The target was a TPR repeat-containing protein from Mycobacterium, with this sequence: MARGSEAVELSGDAADELRIVAAGARADLGQLEQALTVLSTPQLDPGRTGSTAARLFYAYAEILLALGRGDEALQWFLRSAAADIDGVTDAEDRVDELGAREQK

The starting binder was a nanobody of 126 residues: EVQLVESGGGLVQAGDSLRLSCTASGRTPRSYYMAWFRQAPGKEREFVSVINTKNGDTDYADSVRGRFSISADSAKNTVYLQMNSLKPEDTAVYYCAVRRLGYYDPRDYSEEYLHWGQGTQVTVSS

Structure prediction before any mutation:
């Protein structure tokens, strides 16, 4: 979190890309709730589109899945696929994988 | 699982061209990043080029930009690296590697590549 007006501001997509890396690192340490919190900012807005939004939603979905919250994860993978107008994720494949698992 | 086979390496003269191929077989993802890395003797493995097989986007290390070109033939599950204007400094073992598109940027994260080929030697003599 940036402090005050004197901080070097990272905004928009650049800030989100850093949040994604930070959340992934926390998840690798088994700190799944903390990883989810890192991504839970106003930038986690399902109306966004573009490569960074798609990655952000994907990362959020991954952490939810690791927490056992599969129905929520599926929703965020769907949001990732919808945001992914430039084709930078395989969110559609993740939706198919989870859909097959849930139906069984 | 997925297997990667590189081909096309060899001994060439400075200024020559060479085309490497990497063919994926087995349980390949529908779309993936395919990257070329290289390792010269006594040096760290370094990124060369990457293609997103879903959208066709490419990127290159600065040392090869303008000389090397990466392309894909999805029907053959094959990615090519066209290497033009080769220099002795390009001498290395070239490895192809594959990763899921996931959520990480594909450059500089070699540990995220889960499947690697065995490598093909490229030697450029003066």
């Amino acid at each position: 979190m940036a402090r005050g007006s004197e901080a070097v501001e990272l905004s928009g997509d650049a800030a989100d890309e850093l949040r994604i890396v930070a959340a992934g690192a926390r998840a690798d340490l088994g700190q799944l709730e903390q990883a989810l919190t890192v991504l839970s900012t106003p930038q986690l807005d399902p109306g966004r589109t573009g490569s960074t939004a798609a990655r952000l939603f994907y990362a959020y979905a991954e952490i939810l899945l690791a927490l056992g919250r599969g129905d929520e994860a599926l929703q965020w993978f769907l949001r990732s696929a919808a945001a992914d107008i430039d084709g930078v994720t395989d969110a559609e494949d993740r939706v198919d994988e989870l859909g097959a698992r849930e139906q069984k | 699982e997925v297997q990667l086979v590189e081909s096309g390496g060899g001994l060439v003269q400075a200024g020559d061209s060479l085309r490497l191929s990497c063919t994926a077989s087995g349980r390949t993802p529908r779309s993936y990043y395919m990257a070329w890395f290289r390792q010269a003797p006594g040096k760290e493995r370094e990124f060369v080029s990457v293609i997103n097989t879903k959208n066709g986007d490419t990127d290159y290390a600065d040392s090869v930009r303008g000389r090397f070109s990466i392309s894909a033939d999805s029907a053959k599950n094959t990615v090519y690296l066209q290497m033009n204007s080769l220099k002795p400094e390009d001498t290395a073992v070239y490895y192809c590697a594959v990763r899921r598109l996931g959520y990480y940027d594909p450059r500089d994260y070699s540990e995220e590549y889960l499947h690697w080929g065995q490598g093909t030697q490229v030697t450029v003599s003066s």

The site combined a helical surface of the target, including I20, Y58 and A59, with an acidic stretch from D84 to E97 that ran through a loop and into a helix. The nanobody's CDR2 met that loop through N52, K54 and N55. Its CDR3 gathered R100, L101 and G102 around target D90 and laid Y103 and Y104 against the helices.

Residues are numbered sequentially along each chain, not by an antibody scheme. All structures and outcomes were computed, and none was measured in a laboratory.

## Trial 1: T28I and E112S

T28I placed a hydrophobic side chain in CDR1, and E112S removed a negative charge from CDR3. Neither original residue had a steady contact with the target. The variant showed a predicted gain in affinity, and both mutations were carried forward.

The new residues made no lasting contact either, but binder D105 gained a salt bridge with target R55. Shedding a negative charge may have suited the acidic target, although neither mutation was tested alone.

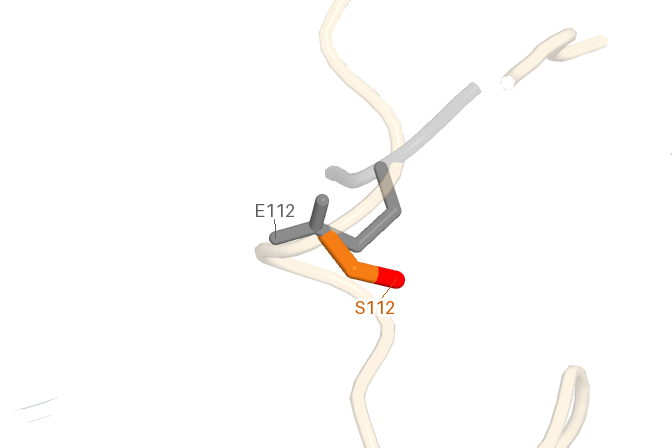
Binder mutation E112S, with the old side chain gray and the new one orange; target residues, blue in close-ups, were too distant to be drawn. The close-ups each come from a single predicted structure, whose polar contacts are dashed; a bond that most other predictions lack is treated as absent in the text.

## Trial 2: K54R and L114M

K54R altered a CDR2 lysine that formed a salt bridge with target D84, rested against G87 and hydrogen-bonded to the T89 backbone. L114M altered a CDR3 residue with no regular partner on the target. Predicted binding deteriorated, and the pair was dropped.

Arginine kept the lysine's contacts and added a salt bridge with target E92, while methionine stayed unengaged. These contacts did not explain the loss.

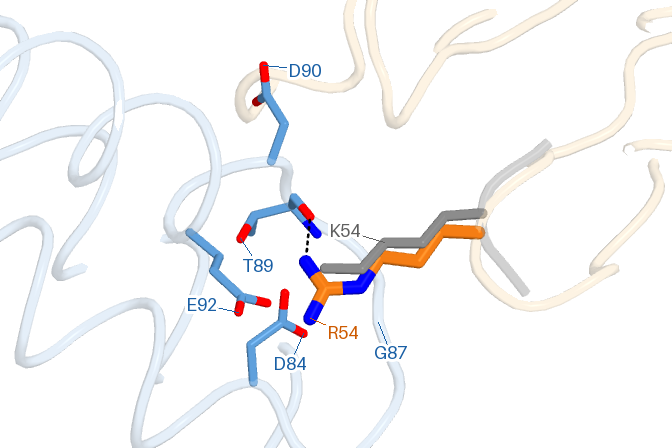
K54R beside target D84, G87, T89, D90 and E92.

## Trial 3: S31K

S31K put a long, positive side chain in place of a CDR1 serine that only grazed target D90 and D93. The prediction was that it left binding about unchanged, and it was not kept.

The lysine formed salt bridges with target E92 and D93, but neighbouring binder R30 lost its bridge to target D96. The ion pairing gained may simply have offset the pairing lost.

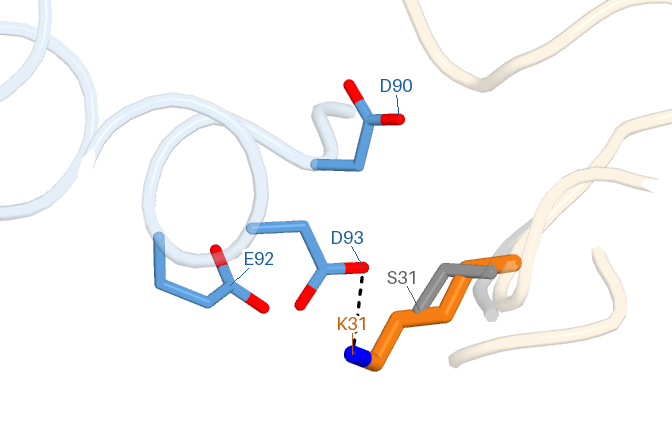
S31K near target D90, E92 and D93.

## Trial 4: L101A and Y103P

L101A shortened the CDR3 leucine that lay against target V88, T89 and D90. Y103P replaced the tyrosine nestled among target I20, G24, R55, Y58, A59 and E62. In computed binding, the pair underperformed the best design so far and was discarded.

Alanine reached only target T89, and proline only Y58 and A59. Binder Y33 gained a hydrogen bond to the target's V88 backbone, but binder K54 lost its bonds to target D84 and T89. Reduced packing was the likely cost, perhaps compounded by proline's constraint on the loop.

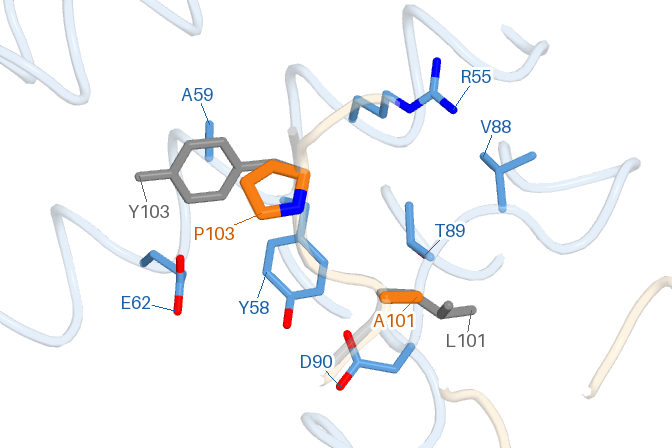
Y103P and L101A with target R55, Y58, A59, E62 and V88 to D90.

## Trial 5: K54R and D108G

K54R again replaced the lysine that engaged target D84, G87 and T89, now alongside D108G at a CDR3 position without steady target contact. Together they seemed inconsequential for predicted binding, and neither was retained.

Arginine again added a bridge to target E92. Binder N55 gained a hydrogen bond to the target's G87 backbone, while binder D105 lost its bridge to target R55. The difference from trial 2 suggested that the accompanying mutations mattered, leaving arginine's own effect unresolved.

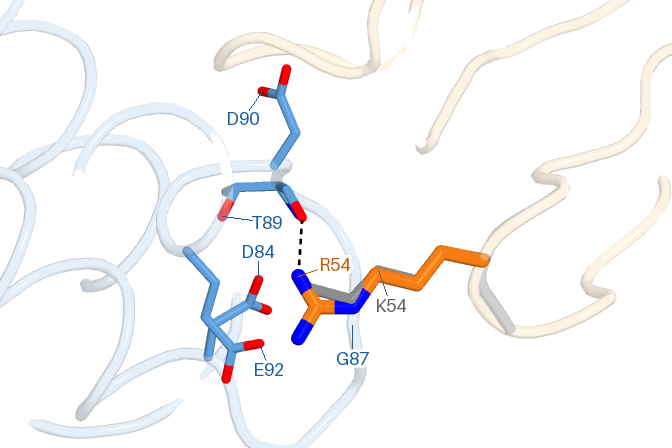
K54R among target D84, G87, T89, D90 and E92.

## Trial 6: Y33L and Y104Q

Y33L removed a CDR1 tyrosine that hydrogen-bonded to target R55, and Y104Q removed a CDR3 tyrosine that by then leaned on target V21. Carrying both, the binder formed a stronger modelled interaction than the best design so far, and took its place.

Neither new residue held a steady contact, and the bridge from binder D105 to target R55 disappeared. The contacts offered no explanation for the gain, and this trial could not separate the mutations.

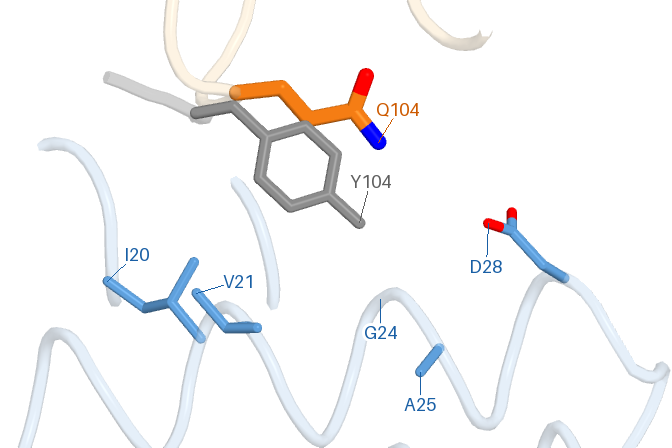
Y104Q near target I20, V21, G24, A25 and D28.

## Trial 7: L101K

L101K introduced a charge where the binder's leucine lay against target V88, T89 and D90. The result was a large loss in predicted affinity, so leucine stayed.

The variant could not be placed on the target with confidence. Despite the nearby acid, this position probably needed nonpolar packing, since burying a charged amine means stripping away its water.

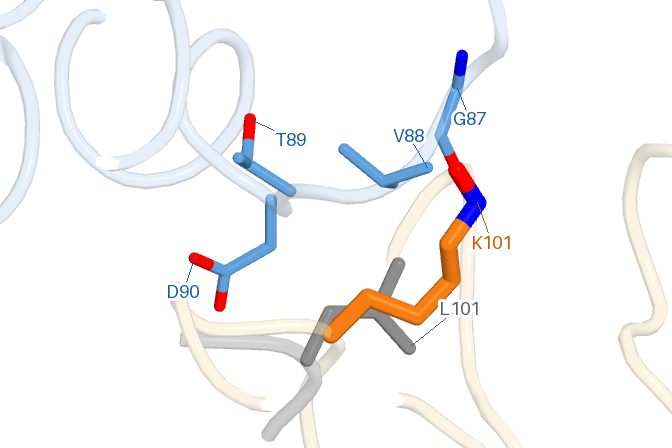
L101K with target G87, V88, T89 and D90.

## Trial 8: L33Y

L33Y returned tyrosine to CDR1, where leucine had found no steady partner. Predicted binding improved, and the reversion was kept.

The tyrosine merely brushed target V88, so it may have helped by supporting the binder's own loops. This design differed from that of trial 1 only by Y104Q, which implied that glutamine had supplied the gain in trial 6 despite a cost from Y33L.

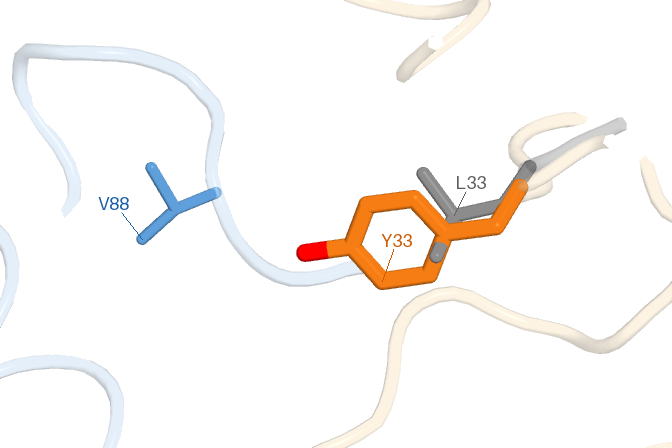
L33Y beside target V88.

## Trial 9: N55S

N55S shortened the CDR2 asparagine that hydrogen-bonded to the backbone of target D86 and G87. The mutation was expected to weaken binding and was set aside.

Serine only skimmed those residues. Its hydroxyl can form hydrogen bonds, but it probably fell short of a backbone that the longer amide could reach.

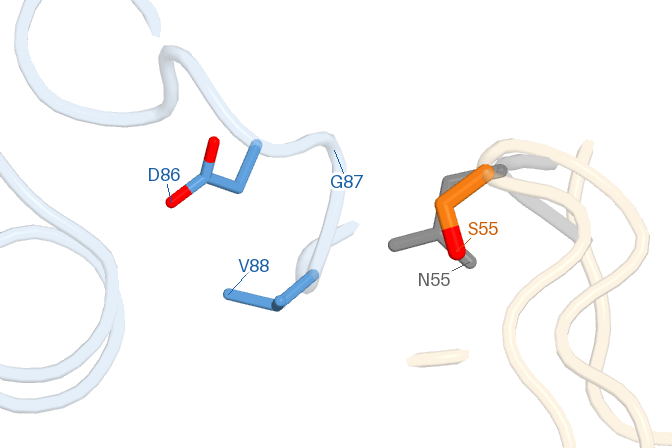
N55S next to target D86, G87 and V88.

## Trial 10: Y33E

Y33E substituted an acid for the CDR1 tyrosine that lightly touched target V88. In predicted binding, the variant fell far below the best design so far and was rejected.

Glutamate made no stable contact, and binder G102 lost its backbone hydrogen bond to target D90. Leucine had also been inferior here, so the ring probably had a structural role, with repulsion from the acidic target loop a plausible further penalty.

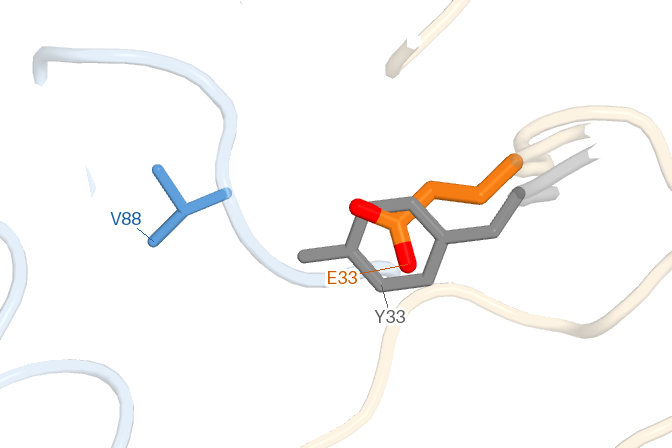
Y33E beside target V88.

## Trial 11: R100K and Y103M

R100K replaced the CDR3 arginine that packed against target D90 and formed salt bridges with D90 and E97, close to the like charge of target R94. Y103M replaced the ring seated among target I20, G24, R55, Y58, A59 and E62. The pair appeared highly unfavorable to modelled binding and was not adopted.

Lysine kept the bridge to target D90 and remained near R94, but lost E97. Methionine touched only target I20, Y58 and A59. Hydrogen bonds from binder N55 to target G87 and from binder G102 to target D90 also vanished. Conserving charge and hydrophobicity was apparently insufficient without the original shapes, though each mutation's share was unknown.

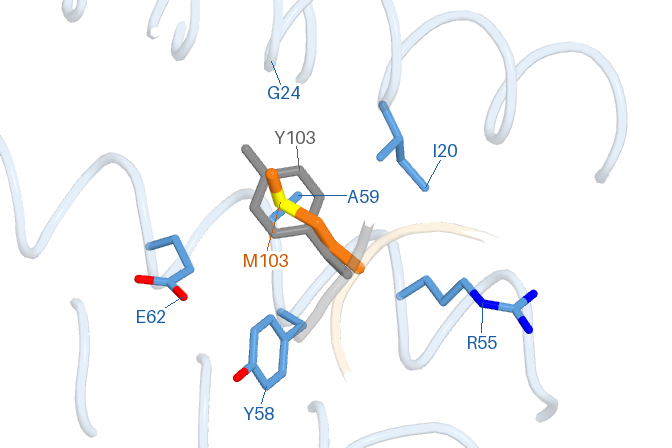
Y103M among target I20, G24, R55, Y58, A59 and E62.

## Trial 12: R100I

R100I exchanged the arginine bridging target D90 and E97 for a branched hydrocarbon. Computed affinity dropped sharply, and arginine was retained.

No reliable bound arrangement emerged. Isoleucine offers neither charge nor side-chain hydrogen bonds, so it presumably left the target's carboxylates without a partner.

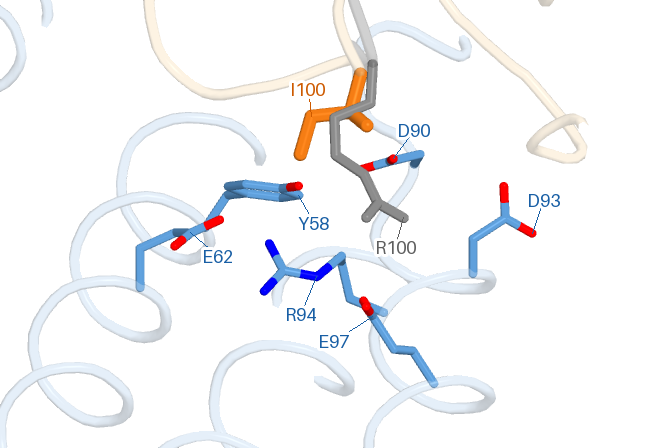
R100I with target Y58, E62, D90, D93, R94 and E97.

## Trial 13: R100H

R100H put a shorter, mostly neutral side chain in place of the same arginine between target D90 and E97. Predicted binding deteriorated, and the mutation was dropped.

Histidine hydrogen-bonded to target D90 but formed no salt bridge. That remaining polar contact may explain why the loss was milder than with isoleucine.

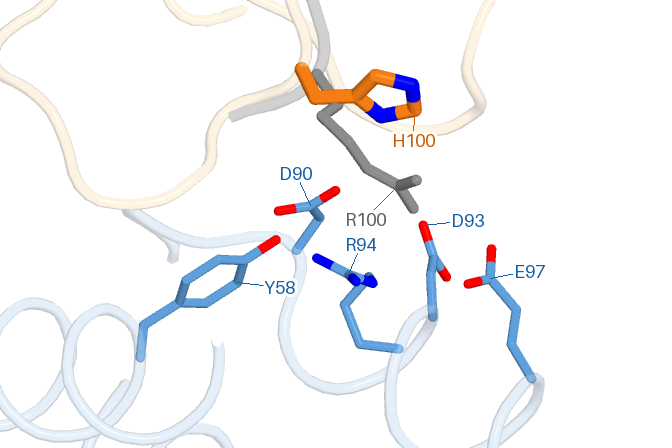
R100H near target Y58, D90, D93, R94 and E97.

## Trial 14: R30K and N55S

R30K changed a CDR1 arginine that lay against target D93 and formed salt bridges with D93 and D96. N55S again removed the amide bonded to the target backbone at D86 and G87. The combination was predicted to weaken binding and went no further.

Lysine made only glancing contact with target D93, as did serine with D86 and G87. Since N55S had been unfavorable alone, any added cost of R30K remained uncertain despite the lost bridges.

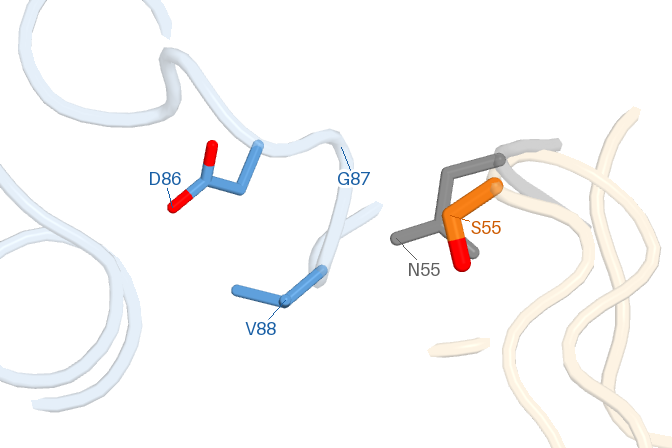
N55S with target D86, G87 and V88.

## Trial 15: R100H and G102I

R100H replaced the arginine paired with target D90 and E97, while G102I added bulk at the CDR3 glycine whose backbone bonded to D90. The variant greatly underperformed the best design so far in predicted binding and was discarded.

Its placement on the target was uncertain. The loss exceeded that of R100H alone, suggesting that isoleucine crowded the interface or disfavored a backbone shape available to glycine.

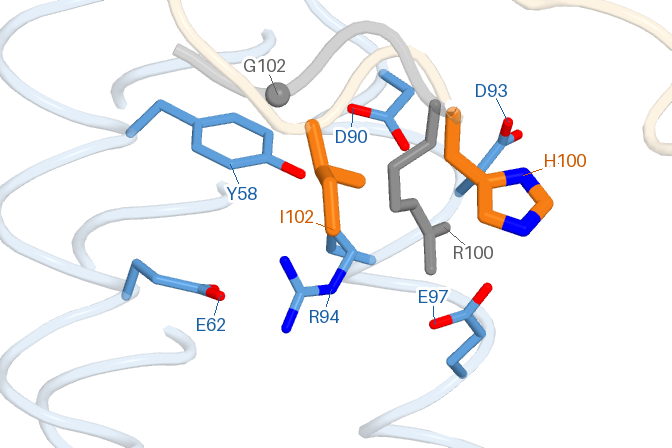
G102I and R100H, laid onto the earlier design's pose, with target Y58, E62, D90, D93, R94 and E97.

## Trial 16: L101Y

L101Y introduced an aromatic ring where the binder's leucine met target V88, T89 and D90. It seemed strongly unfavorable to computed binding, and leucine remained.

No dependable model of the complex resulted. Together with the lysine and alanine variants, this suggested a snug space suited to a medium-sized nonpolar side chain.

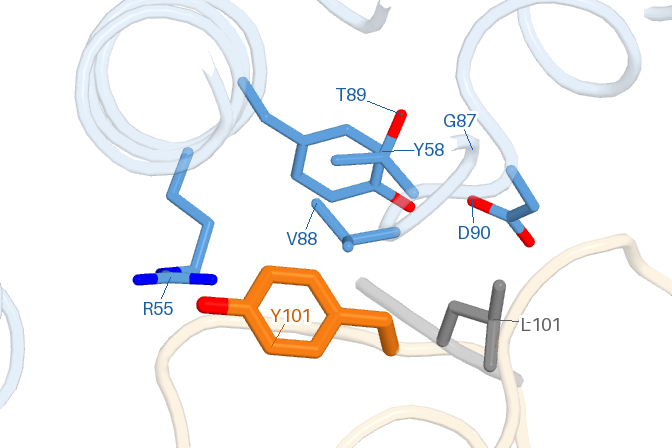
L101Y with target R55, Y58 and G87 to D90.

## Trial 17: N55Y and R100K

N55Y enlarged the CDR2 residue bonded to the backbone of target D86 and G87, and R100K replaced the arginine spanning target D90 and E97. Carrying both, the binder had a far weaker predicted interaction than the best design so far, and neither was kept.

New contacts could not be assigned with confidence. Tyrosine may have crowded the target loop while lysine lacked arginine's reach, but neither was tested alone.

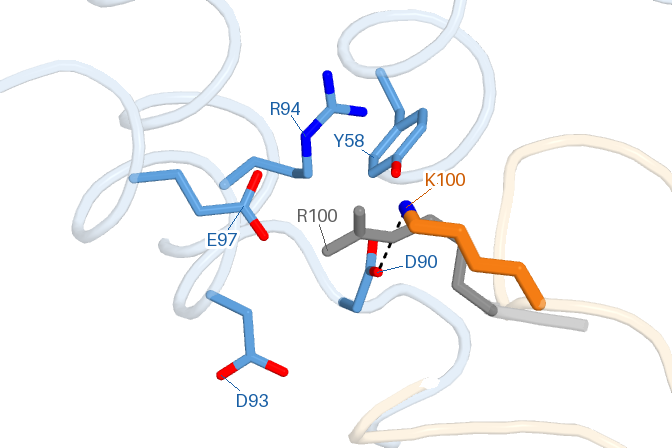
R100K with target Y58, D90, D93, R94 and E97.

## The resulting design and the target's preferences

The overall best design came from trial 8 and carried T28I, Y104Q and E112S. Its interface was modelled with confidence, and its predicted binding was far better than that of the starting nanobody.

Its sequence was: EVQLVESGGGLVQAGDSLRLSCTASGRIPRSYYMAWFRQAPGKEREFVSVINTKNGDTDYADSVRGRFSISADSAKNTVYLQMNSLKPEDTAVYYCAVRRLGYQDPRDYSESYLHWGQGTQVTVSS

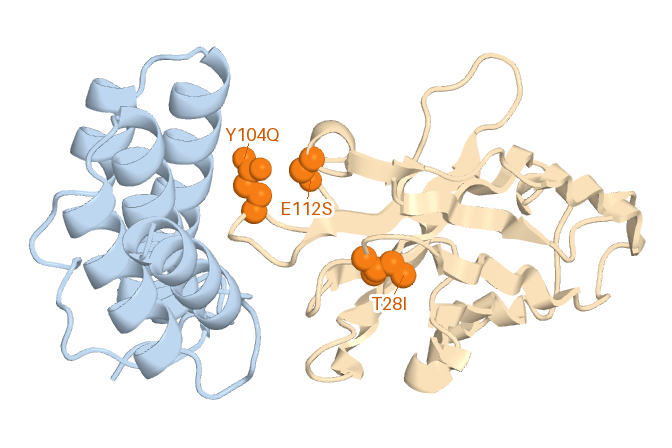
The whole final complex, with the target pale blue, the binder pale orange and the side chains that differ from the start as orange spheres.

The predicted gains came from positions that ended up without steady target contact: glutamine at binder position 104, and I28 together with S112. Extra salt bridges from binder K31 or R54 brought no predicted advantage in the variants tried.

At the core, the predictions favored the original CDR3 chemistry: arginine at 100 to span target D90 and E97, leucine at 101 against the target loop, glycine at 102 with its backbone bonded to D90, and tyrosine at 103 across the target helices. Around it, they favored tyrosine at binder position 33 and asparagine at 55, which reached the target's loop backbone. Binder N52 and K54 also held that loop, and binder R30 paired with target D93 and D96, although their individual worth was not isolated.

The changes to avoid, by these predictions, were replacing the binder's arginine at 100, adding charge or a bulky ring at 101, adding bulk at 102, shrinking 101 and 103 together, shortening 55, and placing an acid at 33.